Sequence changes in a 64-residue minibinder against a PEP-CTERM sorting domain-containing protein

Target, PEP-CTERM sorting domain-containing protein from Phycisphaerales bacterium: MRIVLAAAAAATMTSAGLAGTGPTVWSGYDYSFSKSAFGSEQDQITDNVAITRGNVAGIFNAVSETSYSSNFSPAGTVWAFGHAADWASLTFDDWQTTVGSNPPSSVGQDMVMWLQTDGIVLDVRFTEWGPGPSNGGSFSYVRATPTPGGAAVLGLAGLGVMRRRRR
Binder, starting design: SLEEFKKMRDDYLKNRPKMSGEEMEKAVEKLMKYVKKFIKTSENIDDVEEIEKLWEKLDKSSPY

The target sequence may be one domain of the full protein. All structures here are computed models, and the outcomes come from predicted interface scores, not from measured affinities; whether any of these designs binds in reality is unknown.

The modelled site on the target is built mostly from loops. One stretch runs from Arg53 to Gly58, a second covers Thr66 to Tyr68, and a third runs from Pro131 to Gly132 and leads into Pro133 and Ser134. The surface is small in its side chains, rich in glycine and proline, and offers exposed backbone as well as a few nonpolar patches, notably Val56 and Pro133.

In the starting design, helix 2 of the binder lies against the first two stretches. Binder Gly21 pairs backbone to backbone with target Tyr68, and the backbone of binder Glu22 hydrogen-bonds to Ser67. Further along the helix, Met24 covers Val56 and Ala57, Glu25 reaches the backbone of Asn55, and Val28 sits on Val56 and Pro133. Helix 3 supplies Trp55, which rests on Pro133 and hydrogen-bonds to Ser134, and Asp59, which also bonds to Ser134. The C-terminal Tyr64 lies over Ala57, Gly58, Tyr68 and Gln96, hydrogen-bonds to Gln96, and pairs through its backbone with Gly132. Each design below is compared with the baseline, meaning the best design up to that point.

The first design carries the mutation D59H. In the baseline, Asp59 on helix 3 packs against target Ser134 and hydrogen-bonds to both its side chain and its backbone. Predicted binding verdict, D59H in the binder: much worsened. The model no longer settles on a dependable placement, so no new contacts can be read for His59. A likely reason is the loss of the negatively charged carboxylate, which histidine cannot replace. The baseline is unchanged.

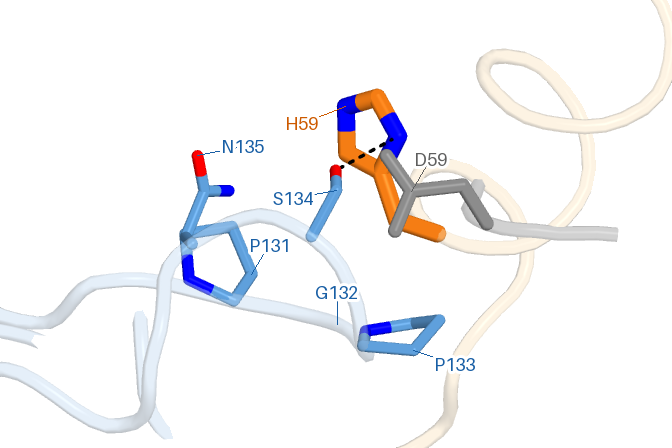
Close-up of D59H, with the old side chain in gray, the new one in orange and target residues Pro131, Gly132, Pro133, Ser134 and Asn135 in blue. Each close-up shows one of several predicted models, with close polar atoms joined by dashes; the text goes by what most predictions agree on, which may be fewer bonds.

The next design carries S62Q. Ser62 lies in the loop after helix 3, where it makes only marginal contact with target Val56, Gly132 and Pro133. Predicted binding of this binder to the target, given S62Q, drops sharply. The position of the complex becomes uncertain, and Gln62 has no contacts that can be trusted. Glutamine is considerably larger than serine, and its bulk may be hard to accommodate so close to the target. The starting design remains the baseline.

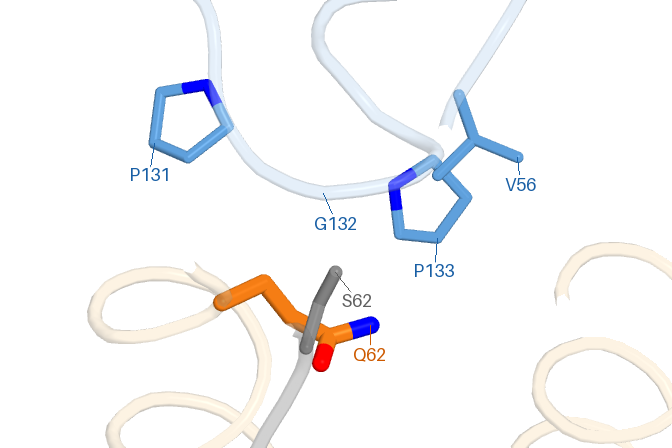
Close-up of S62Q with target residues Val56, Pro131, Gly132 and Pro133.

In the third design the mutation is M24Y. Met24, on helix 2, covers target Val56 and Ala57 with a long, flexible nonpolar side chain. Modeling suggests that, upon M24Y, the binder loses affinity for the target. Tyr24 still covers the same two residues, but the surroundings change. The backbone bonds from binder Gly21 to Tyr68 and from Glu22 to Ser67 disappear, as does the packing of Glu25 on Gly54. In partial exchange, Met32 reaches Pro133 and the backbone of Tyr64 bonds to Arg53 and Trp129. The bulkier, rigid aromatic ring probably fits less easily here than methionine. The baseline stands.

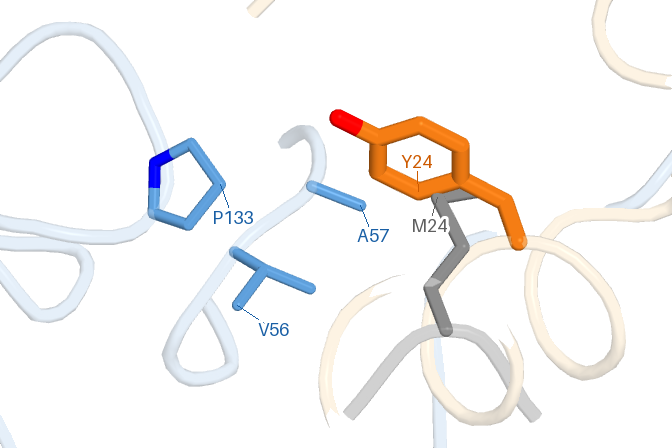
Close-up of M24Y with target residues Val56, Ala57 and Pro133.

The fourth design tests E25K. Glu25, one residue along helix 2, packs against target Gly54, Asn55 and Val56, and its side chain hydrogen-bonds to the backbone of Asn55. With E25K, the overall complex is predicted to be far more loosely bound. No reliable pose emerges, so the contacts of Lys25 remain undefined. The mutation reverses the charge at this position, which plausibly costs the binder the interaction that the acid makes with the loop. The mutation is not carried forward.

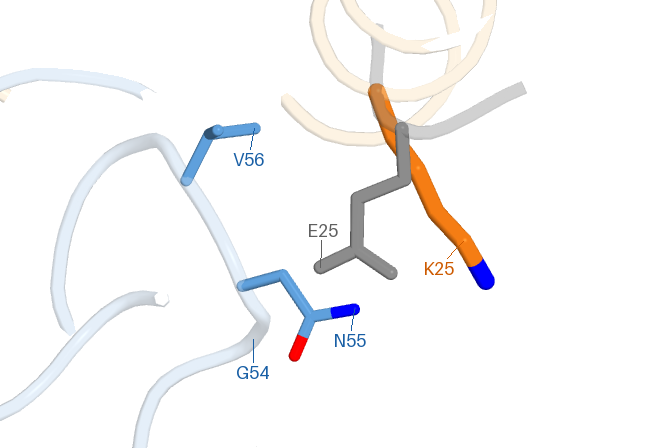
Close-up of E25K with target residues Gly54, Asn55 and Val56.

The same position is altered again by E25Q, which starts from the same glutamate and the same contacts with Gly54, Asn55 and Val56. The predicted binding verdict for E25Q in the binder: much worsened. Gln25 is left with only a slight contact to Val56, and the bond to the backbone of Asn55 is gone. Asp59 gains packing on Pro133, which evidently does not compensate. Glutamine has nearly the size of glutamate but no charge, so the acid itself seems to matter here. Glu25 stays in the baseline.

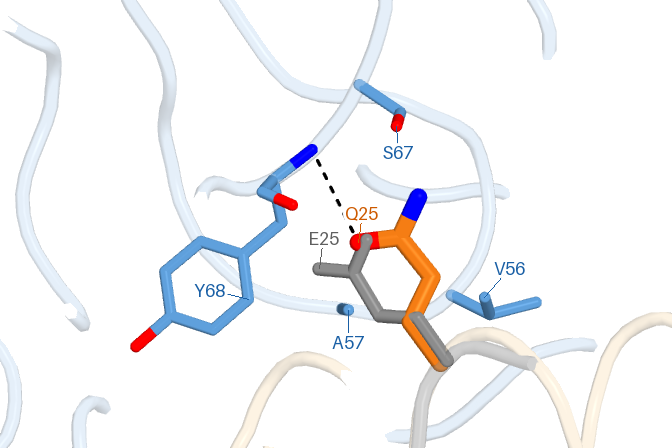
Close-up of E25Q, with the old binder laid onto the new pose, and target residues Val56, Ala57, Ser67 and Tyr68.

The sixth design returns to helix 3 with D59Q, replacing the aspartate that packs on Ser134 and hydrogen-bonds to its side chain and backbone. Predicted binding of this binder to the target, given D59Q, drops. Gln59 keeps both kinds of hydrogen bond to Ser134 and adds packing on Pro133, while the backbone of Pro63 gains a bond to Gln96. Elsewhere, Met24 loses Val56, Glu25 loses Gly54, and Trp55 loses its hydrogen bond to Ser134. Since the local bonds survive, the missing negative charge is one plausible cause. The baseline is unchanged.

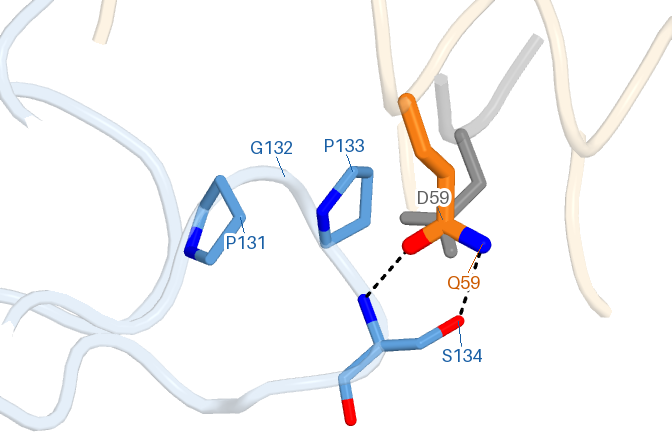
Close-up of D59Q in the starting design, with target residues Pro131, Gly132, Pro133 and Ser134.

The seventh design carries Y12K. Tyr12, on helix 1, sits at the rim of the interface and only grazes target Val56. Modeling suggests that, upon Y12K, the binder loses much of its affinity for the target. The model gives no trustworthy arrangement for Lys12. Exchanging an aromatic side chain for a charged one beside nonpolar Val56 is unfavorable in principle, although so slight a contact does not fully explain so large a loss. Tyr12 is retained.

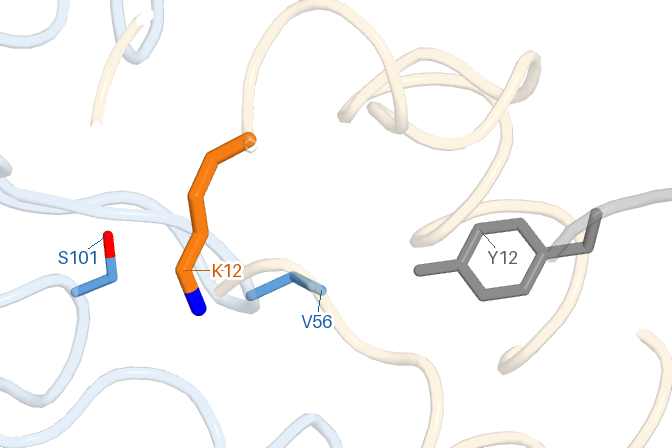
Close-up of Y12K, with the variant laid onto the earlier design's pose, and target residues Val56 and Ser101.

The eighth design makes a third change at position 25, E25D. As before, the baseline Glu25 packs on Gly54, Asn55 and Val56 and bonds to the backbone of Asn55. With E25D, the overall complex is predicted to be more tightly bound. Asp25 hydrogen-bonds to the backbone of both Asn55 and Val56 while packing on Asn55, and Asp59 now also packs on Pro133. Aspartate keeps the negative charge on a shorter side chain, which may suit the close approach of the loop. E25D is carried forward, and the design containing it becomes the baseline.

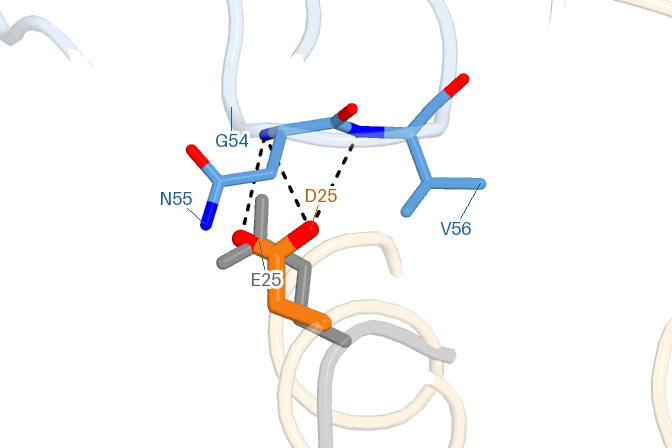
Close-up of E25D with target residues Gly54, Asn55 and Val56.

On this new baseline, the ninth design adds D59I. Asp59 now packs on both Pro133 and Ser134 and keeps its hydrogen bonds to the side chain and backbone of Ser134. The predicted binding verdict for D59I in the binder: much worsened. The complex is no longer placed with confidence. Isoleucine is nonpolar and can make neither the charge interaction nor the hydrogen bonds of aspartate, which is a sufficient reason to expect a loss. The baseline still carries E25D alone.

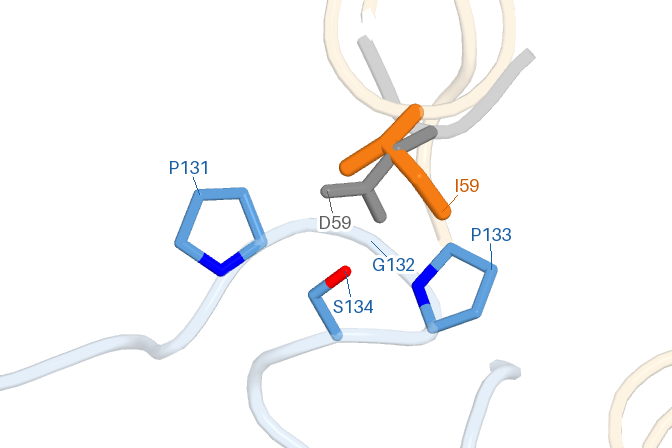
Close-up of D59I, with the variant laid onto the earlier design's pose, and target residues Pro131, Gly132, Pro133 and Ser134.

D59Q then appears a second time, now alongside Asp25. The aspartate it replaces has the contacts just described, with Pro133 and Ser134. Predicted binding of this binder to the target, given D59Q, drops sharply, a larger loss than in the starting design. Gln59 nevertheless packs on Gly132, Pro133 and Ser134 and retains both bonds to Ser134. The backbone of Pro63 bonds to Gln96, and Tyr64 packs on Gln96. More contacts thus accompany a poorer prediction, which again points to the lost charge rather than to lost reach. The baseline is unchanged.

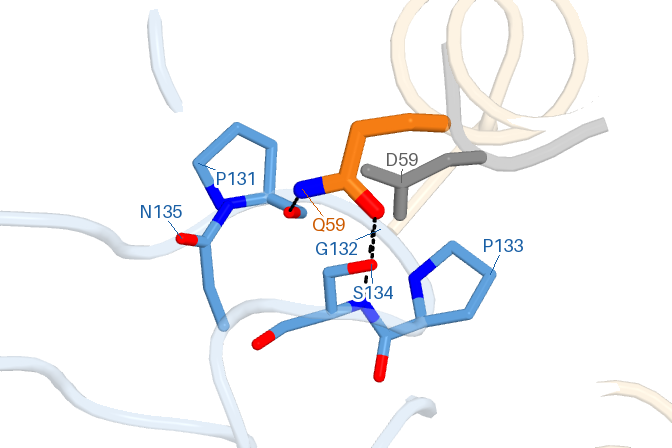
Close-up of D59Q in the design carrying E25D, with target residues Pro131, Gly132, Pro133, Ser134 and Asn135.

The eleventh design carries S62D, at the loop serine that lies at the margin of Val56, Gly132 and Pro133. Modeling suggests that, upon S62D, the binder loses affinity for the target. Asp62 itself packs more firmly, on Gly132 and Pro133, and Tyr64 gains Gln96. On helix 2, however, Met24 loses Val56, and Asp25 exchanges its bonds to the backbone of Asn55 and Val56 for one to the side chain of Asn55. The added charge and size at position 62 may be poorly matched to the proline and glycine beneath it. Ser62 is kept.

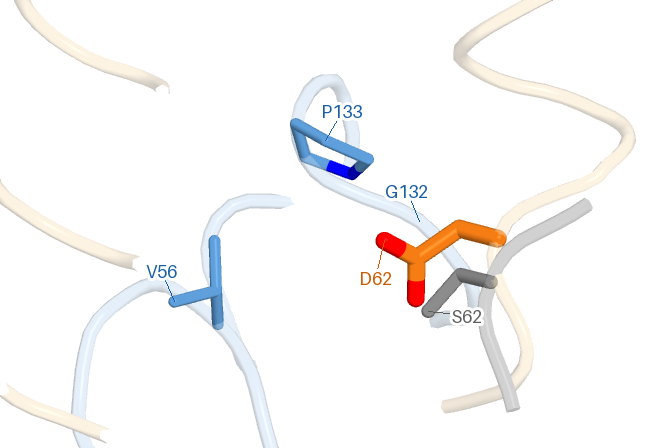
Close-up of S62D with target residues Val56, Gly132 and Pro133.

The twelfth design carries S20H. Ser20, in the loop just before helix 2, has only a faint contact with target Ser67 and Tyr68. With S20H, the overall complex is predicted to be far more loosely bound. His20 packs on Ser70 instead, and at the other end of the interface Asp59 loses its packing on Pro133. The larger ring may disturb a place where the binder's backbone lies close to the target, though the contacts alone do not account for the size of the drop. The baseline stands.

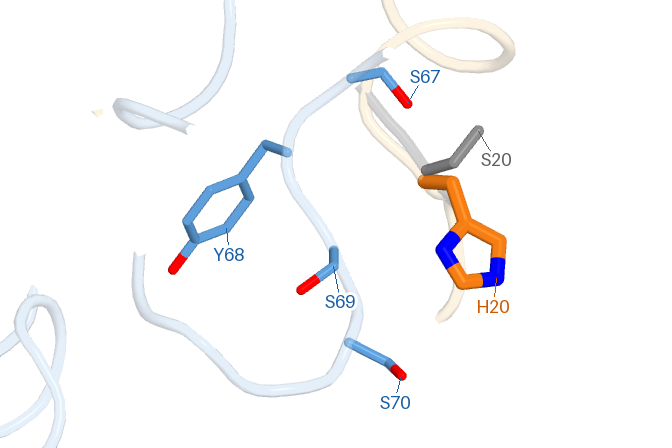
Close-up of S20H with target residues Ser67, Tyr68, Ser69 and Ser70.

The thirteenth design carries Y64M at the C-terminus. In the current baseline, Tyr64 packs on Ala57, Gly58 and Tyr68 and pairs backbone to backbone with Gly132. The predicted binding verdict for Y64M in the binder: steady. Met64 keeps the packing on those three residues and extends it to Trp95, Gln96 and Pro103, while its backbone bonds to Arg53 and Trp129 in place of Gly132. Both side chains are large and can cover nonpolar surface, which may be why the exchange is nearly neutral. Without a predicted gain, Tyr64 remains in the baseline.

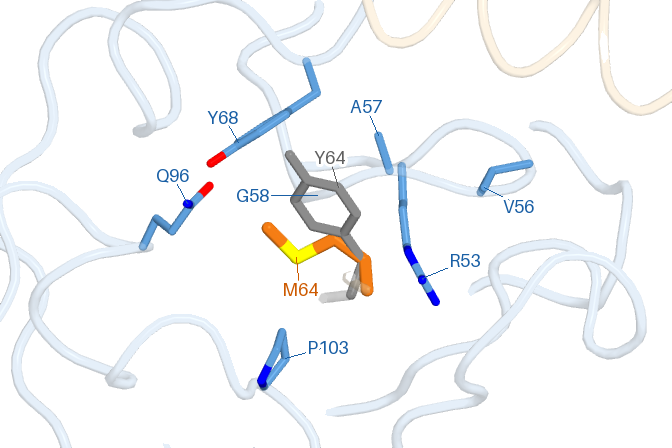
Close-up of Y64M with target residues Arg53, Val56, Ala57, Gly58, Tyr68, Gln96 and Pro103.

The fourteenth design carries M24V, at the helix 2 methionine that covers Val56 and Ala57. Predicted binding of this binder to the target, given M24V, drops sharply. Val24 only skims Val56 and no longer touches Ala57, and neighboring Asp25 loses its bond to the backbone of Asn55. Valine is shorter than methionine, so it probably leaves part of this nonpolar patch uncovered. Met24 is retained.

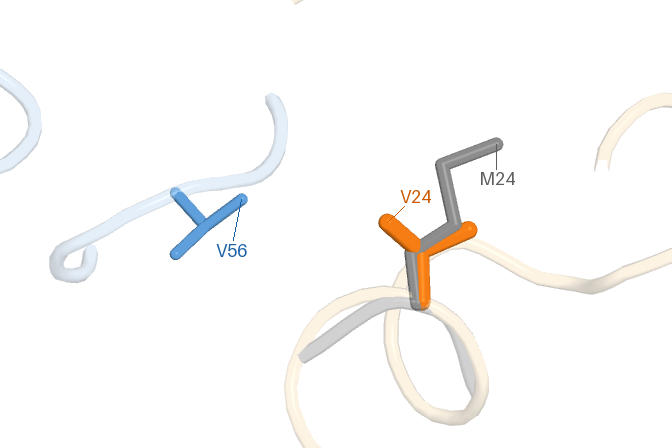
Close-up of M24V, with the old binder laid onto the new pose, and target residue Val56.

The fifteenth design carries D59S, again replacing the aspartate that packs on Pro133 and Ser134 and bonds to Ser134. Modeling suggests that, upon D59S, the binder loses affinity for the target. Ser59 still hydrogen-bonds to the side chain and backbone of Ser134, adds a bond to the backbone of Pro131, and packs on Gly132. Tyr12 gains Pro133, and Asp25 gains Gly54 and a bond from its own backbone to Asn55. Against this, the pairing of Gly21 with Tyr68, the packing of Met24 on Val56, and the bond from Asp25 to the backbone of Val56 are lost. Serine is polar but uncharged, consistent with a need for the acid. The baseline is unchanged.

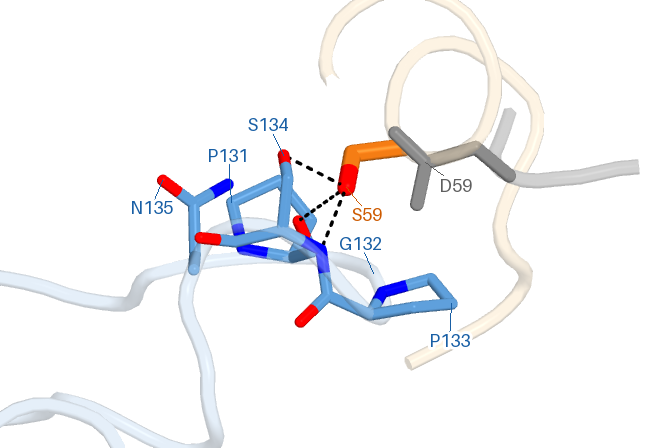
Close-up of D59S with target residues Pro131, Gly132, Pro133, Ser134 and Asn135.

The sixteenth design carries V28T. Val28, in the middle of helix 2, packs on target Val56 and Pro133. With V28T, the overall complex is predicted to be more tightly bound. Thr28 packs on the same two residues, as expected for a side chain of nearly equal size. Around it, Asp25 gains packing on Gly54, and Met32 now packs on Phe38 and Pro133. These added contacts may contribute, but what the hydroxyl group itself does is not evident from the model. V28T is carried forward, and the baseline now holds E25D/V28T.

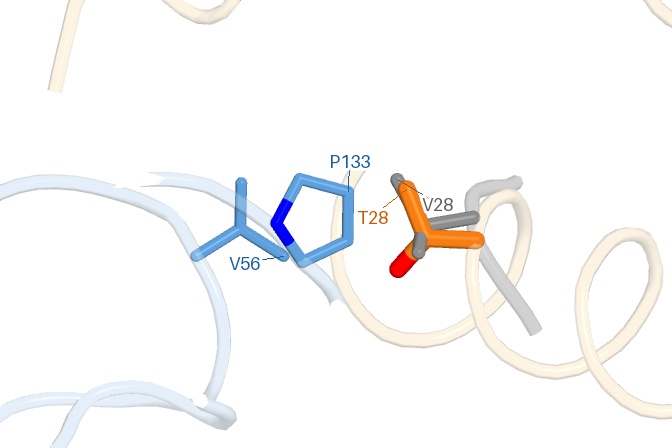
Close-up of V28T with target residues Val56 and Pro133.

The seventeenth design carries E29A. Glu29, on helix 2, has no lasting contact with the target. The predicted binding verdict for E29A in the binder: steady. Ala29 makes no lasting contact either, so the absence of any clear change is unsurprising. The mutation is not adopted.

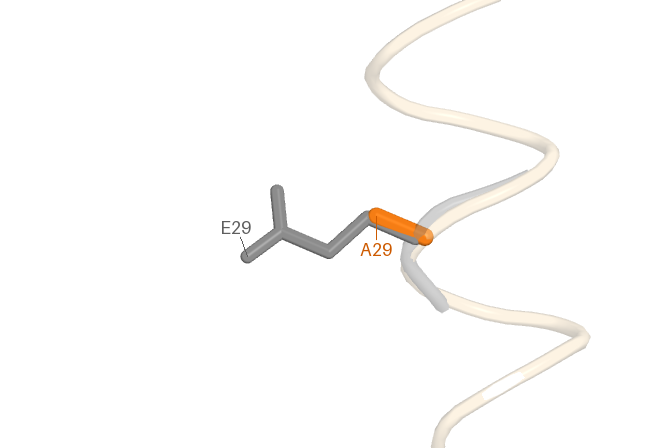
Close-up of E29A, where no target residue is close enough to be drawn.

The best design overall is therefore the starting sequence with E25D/V28T. Its modelled interface is confident, and its predicted binding is far better than that of the starting design.

Binder, final design: SLEEFKKMRDDYLKNRPKMSGEEMDKATEKLMKYVKKFIKTSENIDDVEEIEKLWEKLDKSSPY

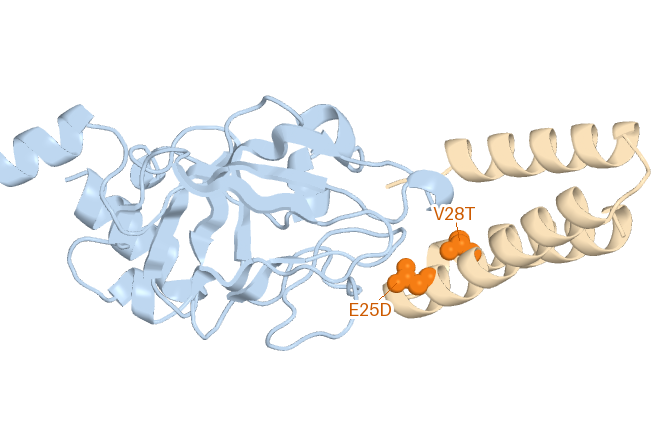
The whole final complex, with the target in pale blue, the binder in pale orange, and the side chains that differ from the starting design as orange spheres.

Taken together, the predictions favor a binder that places two acids and a nonpolar helix face against these loops. Position 25 calls for a short acid: aspartate is predicted to do better than glutamate, while the uncharged glutamine and the positively charged lysine both do much worse. Position 59 also calls for aspartate. Histidine, glutamine, isoleucine and serine are all predicted to weaken binding there, even when the hydrogen bonds to Ser134 persist, so counting such bonds is a poor guide at this position. Glutamate was not examined there.

Between these acids, the binder needs side chains that cover Val56 and Pro133. Position 24 favors the long, flexible methionine over the shorter valine and the bulkier tyrosine. Position 28 favors threonine over valine, for reasons that remain unclear. Met32 and Trp55 also rest on Pro133 in the final model, but neither was varied, so their importance is inferred from contacts alone. At position 64, a large side chain appears sufficient, since tyrosine and methionine are predicted to perform about equally.

The margins call for restraint. The predictions favor keeping the small serines at positions 20 and 62, where every larger replacement examined is unfavorable, and avoiding lysine in place of Tyr12. Position 29 faces away from these demands and tolerates alanine, which makes it a poor place to look for gains in binding.